User: The target is an HMA domain-containing protein from Marinomonas, and the site is a mostly helical surface with adjoining loops. The binder is a nanobody, with each chain numbered sequentially.

Target: MNLAFCHTVRLKFKQISSVDESLVMACLGQLEYVDRIHFESKKSIISFRYDASQLELDIVIDVLDALGIRLYRDSYWWRCKLAFVYYLERNIRSNARHVPHCCGKPPNGLRR

Starting nanobody: EVQLVESGGGLVQAGGSLRLSCVASGIISKMYLSAWYRQPPGNERDWVATIVGTRTAAADSVKGRFTVSRDNAKNTLYLQMNSLEPEDTATYYCWDQPNRIWGQGTLVTVSS

The two are predicted to dock like this:
Amino acid sequence: MNLAFCHTVRLKFKQISSVDESLVMACLGQLEYVDRIHFESKKSIISFRYDASQLELDIVIDVLDALGIRLYRDSYWWRCKLAFVYYLERNIRSNARHVPHCCGKPPNGLRR
Amino acid sequence: EVQLVESGGGLVQAGGSLRLSCVASGIISKMYLSAWYRQPPGNERDWVATIVGTRTAAADSVKGRFTVSRDNAKNTLYLQMNSLEPEDTATYYCWDQPNRIWGQGTLVTVSS
Repeated sequence: MNLAFCHTVRLKFKQISSVDESLVMACLGQLEYVDRIHFESKKSIISFRYDASQLELDIVIDVLDALGIRLYRDSYWWRCKLAFVYYLERNIRSNARHVPHCCGKPPNGLRR
Repeated sequence: EVQLVESGGGLVQAGGSLRLSCVASGIISKMYLSAWYRQPPGNERDWVATIVGTRTAAADSVKGRFTVSRDNAKNTLYLQMNSLEPEDTATYYCWDQPNRIWGQGTLVTVSS
């Protein structure tokens, strides 16, 4: 895991209160390039750090969805924050490849 | 090319049992985190149950009645459904995280 390409995210989810936290930790722990996983169960927030050059946020989101934990998208703030996380991921990945690119190349597939 | 094919769906009386199978072919990555989802008529797709390694989790609505398992030698995911209720009527889909692929679905109808 290269710390130069890591970023920490704090995202809100639905239906977190009925989740087996130890199972979530085990599932996310099987993913390489993810660490510092923290649950704020009262706020339905999951925080983690990942190496954006090696792992896509969508993979983490898909794992959580398969555990019954869906992203919260009901407020403007959380939608904007999610969009910003994807934007940073895209920039980090471009820098890691050292590929010249136009700034702001939009990520397709923000929606599932 | 990777494919997931569900089978075993059909008509069953309430209180009955049914075993669904999901056969993976052409897989590049070994199955590890796999899930069953279902889509009731006219409703959104809902998470049902997940297997990760040897550990499992299930939605509260099916906990104790449905059991997910996997045979890695056959690349097959199973869903054993017991004590079926009319509310379990849906098209059931399998999903595999490492290969990031969905099956095409198998219909389960539970009559009263």

How do they meet?

Model: Every structure and binding outcome here is computed, not measured. The binder's CDR1 and CDR2 reach the target helix bearing L23, C27 and Q30, while CDR3 lies against target I59, D62, V63 and A66. Binder Y37, W47 and T50 hydrogen-bond to the backbone of target A66. Each step edits the best design so far, the reference.

User: After Q97E, does the binder bind more or less avidly?

Model: More avidly, the prediction suggests, so Q97E enters the reference. This CDR3 residue rests against target V63 as either amide or acid. Elsewhere, binder D46 gains a salt bridge to target R70 and binder R100 loses one to target E56, so the benefit may be indirect.

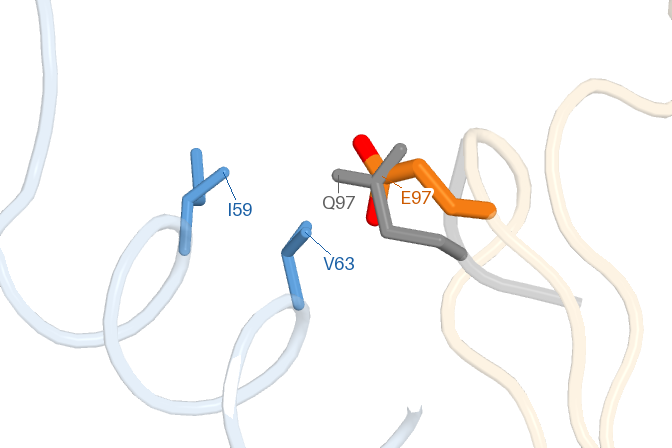
Q97E beside target I59 and V63, with the old side chain gray, the new orange and target residues blue. Throughout, dashed lines are the polar contacts of just the one model drawn; a bond that most other predictions lack is treated as absent in the text.

User: Does R55T/E97V retain, exceed or fall short of the reference's binding?

Model: It is predicted to fall far short. In CDR2, R55 forms a salt bridge with target D20, hydrogen-bonds to S22 and leans on L23. Threonine lacks that charge and reach, but valine also removes an acid from CDR3, and no reliable pose separates the effects.

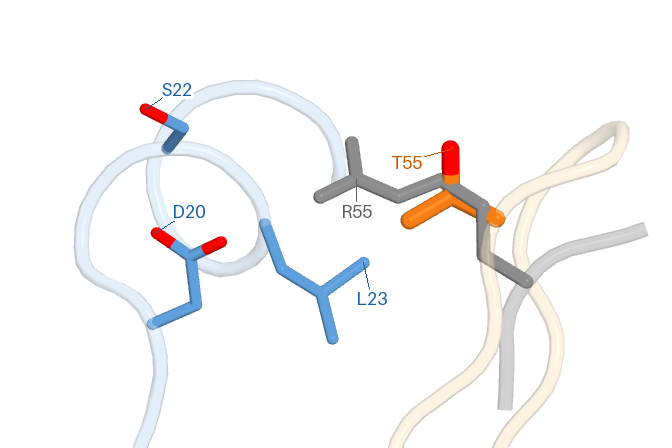
R55T with target D20, S22 and L23.

User: Is T50S/R55A/E97N/R100H a gain-of-affinity change?

Model: No, predicted affinity falls sharply, and the binder's placement becomes uncertain. Both arginines that pair with target acids, D20 and D62, are replaced. That plausibly matters more than serine at binder position 50, which keeps a hydroxyl, though no edit is isolated.

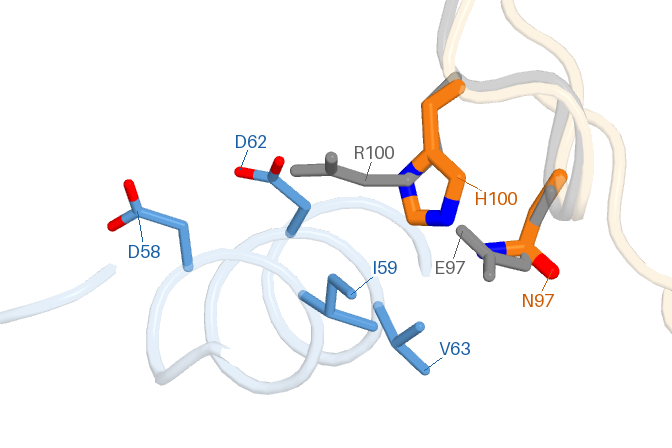
R100H and E97N overlaid on the reference pose, near target D58, I59, D62 and V63.

User: Does A57G/E97V make this a weaker binder?

Model: Yes, much weaker in the prediction, with no dependable pose. Binder A57 only grazes target L23, but glycine may loosen CDR2. E97V appears in a second large loss, again with another edit, so its role remains a suspicion.

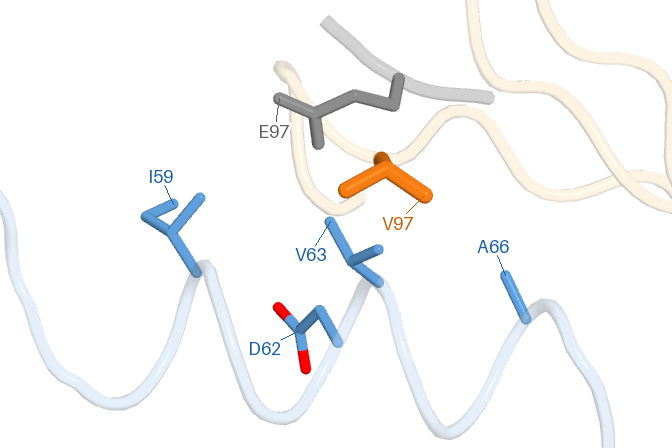
E97V among target I59, D62, V63 and A66.

User: Assume Y32L/L33Y/R55V/A57W is introduced. Is binding predicted to drop?

Model: Yes, it is predicted to drop steeply. In CDR1, Y32 hydrogen-bonds to the backbone of target C27, and L33 sits against target L67. The edits remove the tyrosine hydroxyl and R55's charge while adding bulky rings at 33 and 57. Any of these could explain why no convincing pose emerges.

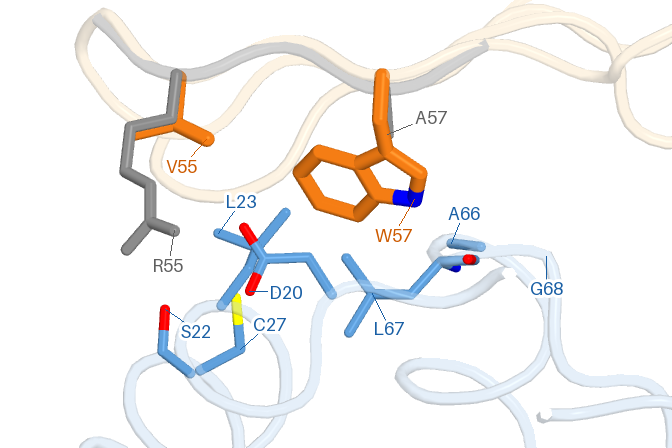
R55V and A57W overlaid on the reference pose, with target residues including D20, S22 and L23.

User: With Y32H/L33V/A35Q/A57E, is binding more or less avid?

Model: Far less avid, by prediction, and the pose is unresolved. Shorter side chains at binder 32 and 33 may miss target C27, Q30 and L67. Larger polar residues also replace alanines that brush target A66 and L23, possibly a poor match for those spots.

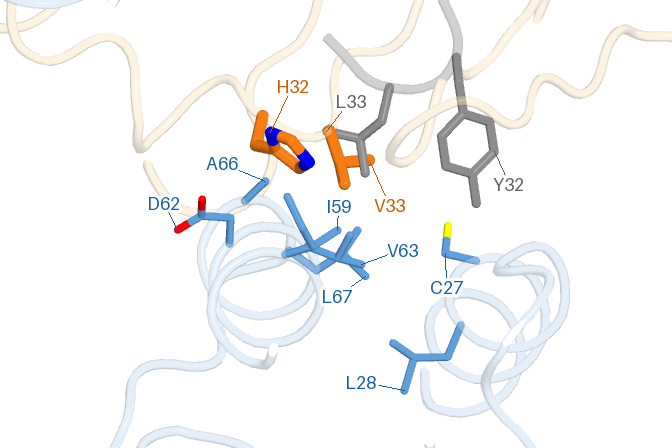
L33V and Y32H near target C27, V63, A66 and L67.

User: Does Y32H/L33Q/A35S/V52S match, beat or trail the reference?

Model: Its computed binding trails badly. Binder L33 and V52 cover target L67 and C27, and polar replacements probably suit that greasy patch poorly. With several edits and no trustworthy pose, this is only an inference.

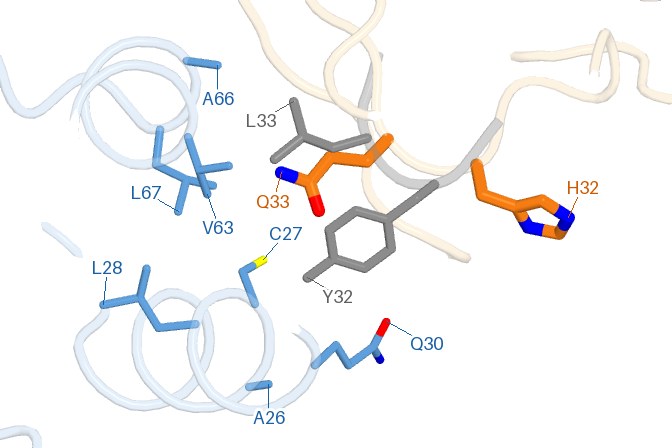
Y32H and L33Q overlaid on the reference pose, near target C27, Q30, V63 and L67.

User: Is L33R a gain-of-affinity substitution?

Model: No, it greatly reduces predicted affinity. This edit alone leaves the binder without a settled placement. Leucine meets target L67 in nonpolar surroundings, where burying a long, charged arginine is likely costly.

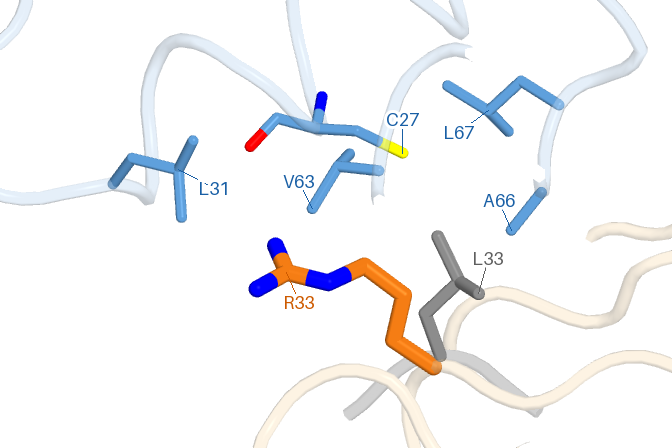
L33R overlaid on the reference pose, among target C27, L31, V63, A66 and L67.

User: Might V52I/A57P weaken the binder?

Model: Yes, modelled binding is far weaker. Isoleucine adds bulk where V52 meets target C27, and proline constrains the CDR2 backbone near target L23. Either could disturb the fit, but there is no reliable structure to show which.

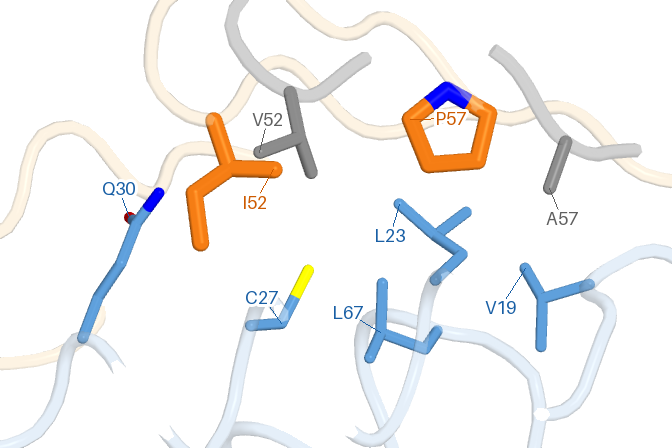
V52I and A57P with target V19, L23, C27, Q30 and L67.

User: Suppose R55N/R100I is made. Is binding expected to drop?

Model: Yes, it is expected to drop. Binder N55 holds no lasting contact, and I100 lies against target L31 and I59, so the salt bridges to target D20 and D62 disappear. The pose shifts, and binder W47 loses its hold on target A66. New nonpolar contacts apparently fail to compensate.

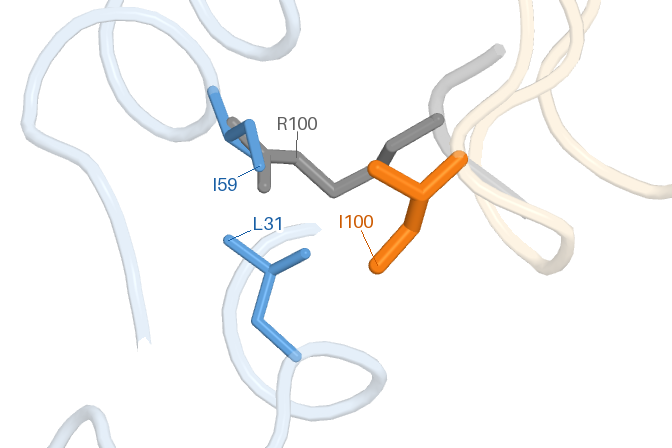
R100I near target L31 and I59, with the old binder overlaid on the new pose.

User: After L33T/R100K, does it bind more or less avidly?

Model: Much less avidly, according to the prediction, which yields no credible pose. Threonine offers target L67 less nonpolar surface than leucine. Lysine keeps the positive charge but may pair less well with target D62. Neither edit can be singled out.

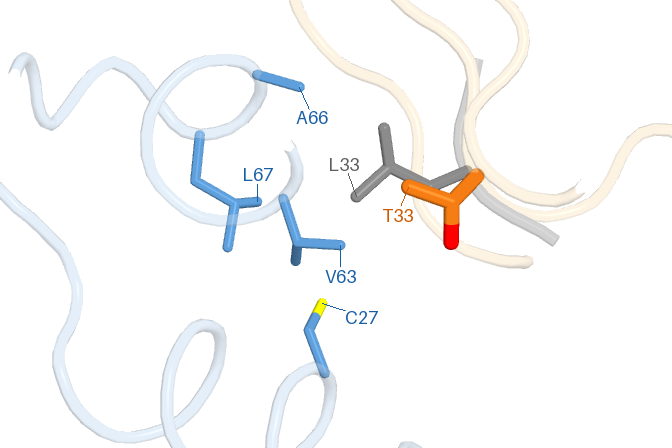
L33T overlaid on the reference pose, near target C27, V63, A66 and L67.

User: Does G53D/T54D retain, exceed or fall short of the reference's binding?

Model: It is predicted to exceed it, and both edits join the reference. Neither CDR2 position steadily touches the target before or after, and binder Y32 loses its packing against target C27. The loop becomes more acidic, but the contacts don't explain the gain.

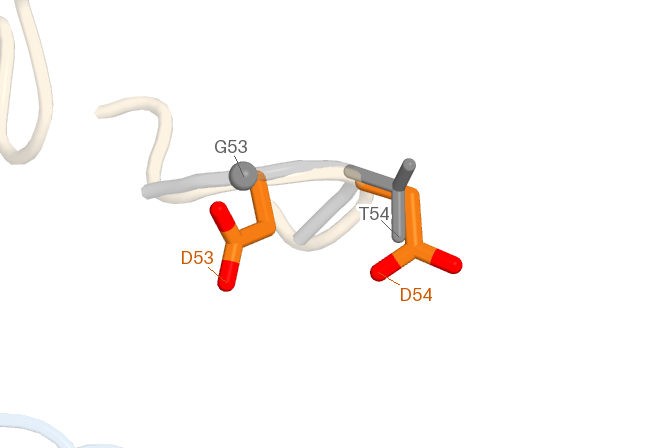
G53D and T54D, with no target residue near enough to draw.

User: Is I28T/V52A/A57K/P98E a gain-of-affinity change?

Model: Yes, predicted affinity improves, and all four edits carry forward. Binder K57 lies along target L23 and hydrogen-bonds to the backbone of target S18, a reach alanine lacks. Binder A52 only skims target L23 and C27, while T28 and E98 make no lasting contact. Binder L33 shifts from target L67 to V63. Lysine is a plausible contributor, but it is not tested alone.

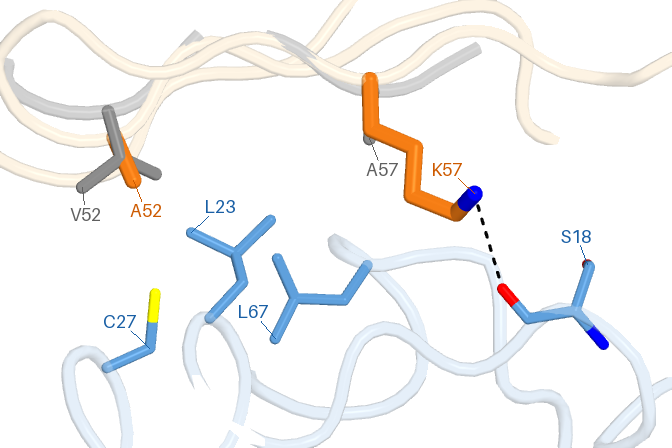
A57K and V52A with target S18, L23, C27 and L67.

User: Would R55F make this a weaker binder?

Model: Yes, far weaker in the model, with the pose left in doubt. Phenylalanine could cover target L23, but cannot replace the salt bridge to target D20 or the side-chain hydrogen bond to S22. This single edit suggests those polar contacts matter.

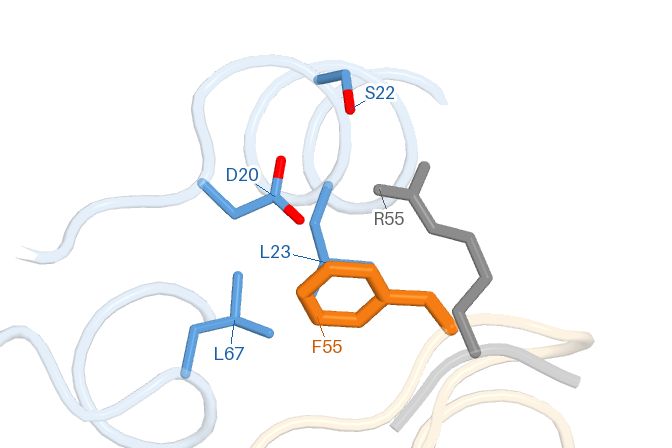
R55F overlaid on the reference pose, near target D20, S22, L23 and L67.

User: Assume L33F is introduced. Is binding predicted to drop?

Model: Yes, a large drop is predicted. The ring keeps leucine's contacts with target C27, V63 and A66 and adds L67. However, binder Y32 stops packing against target C27, and binder Y37 loses its hydrogen bond to the backbone of target D65. The extra bulk may displace its neighbours.

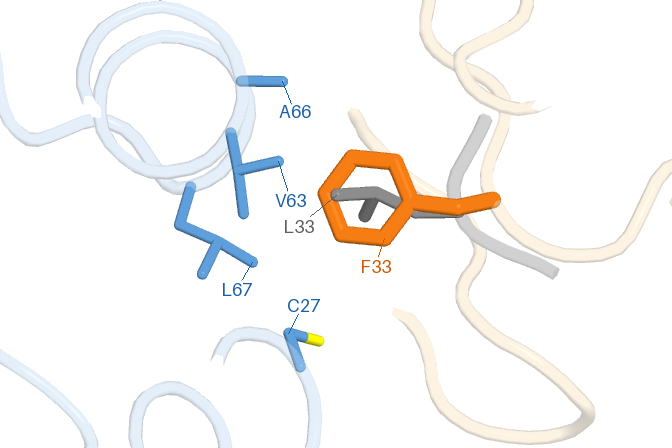
L33F among target C27, V63, A66 and L67.

User: After T50V/E97M, is binding more or less avid?

Model: Far less avid, by computation. Valine resembles threonine in shape but lacks its hydroxyl, and the hydrogen bond from binder position 50 to the backbone of target A66 goes. Binder M97 leaves target D62 for Q30 and L31, staying against V63. Added nonpolar contact seems a poor trade, though either edit could be responsible.

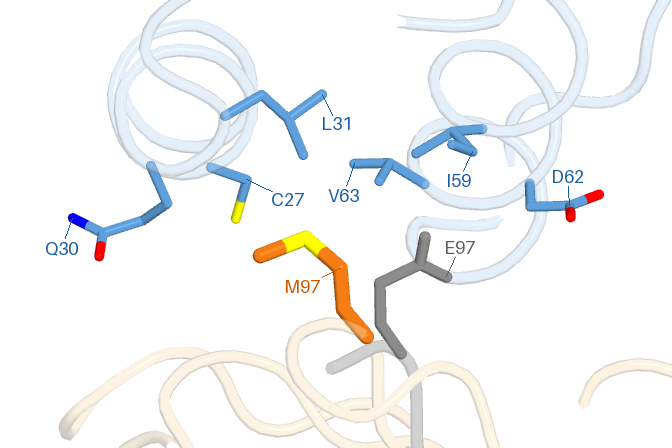
E97M with target residues including Q30, L31, D62 and V63.

User: Which design is best overall?

Model: The one carrying I28T/V52A/G53D/T54D/A57K/Q97E/P98E. It is predicted to bind far better than the start, with a confidently modelled interface.

Final nanobody: EVQLVESGGGLVQAGGSLRLSCVASGITSKMYLSAWYRQPPGNERDWVATIADDRTKAADSVKGRFTVSRDNAKNTLYLQMNSLEPEDTATYYCWDEENRIWGQGTLVTVSS

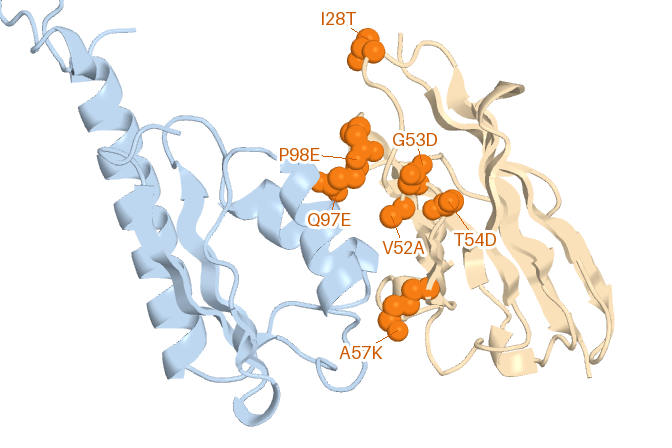
The final complex, with the target pale blue, the binder pale orange and side chains that differ from the start as orange spheres.

User: What does this target want from a binder?

Model: The predictions favor a snug nonpolar centre ringed by polar contacts. Binder L33 fits among target C27, V63 and A66, with binder Y32 alongside. Binder Y37, W47 and T50 supply hydrogen-bond donors for the backbone of target A66. Around them, binder R55 and R100 pair with target D20 and D62, and binder D46 with target R70.

In the binder, glutamate is favored over glutamine at 97, while K57 and the acids at 53 and 54 are supported only within combined edits. The predictions argue most clearly against arginine or a bulky ring at 33 and against an uncharged residue at 55. More tentatively, they disfavor removing the hydroxyl at 50, making 97 nonpolar or replacing R100.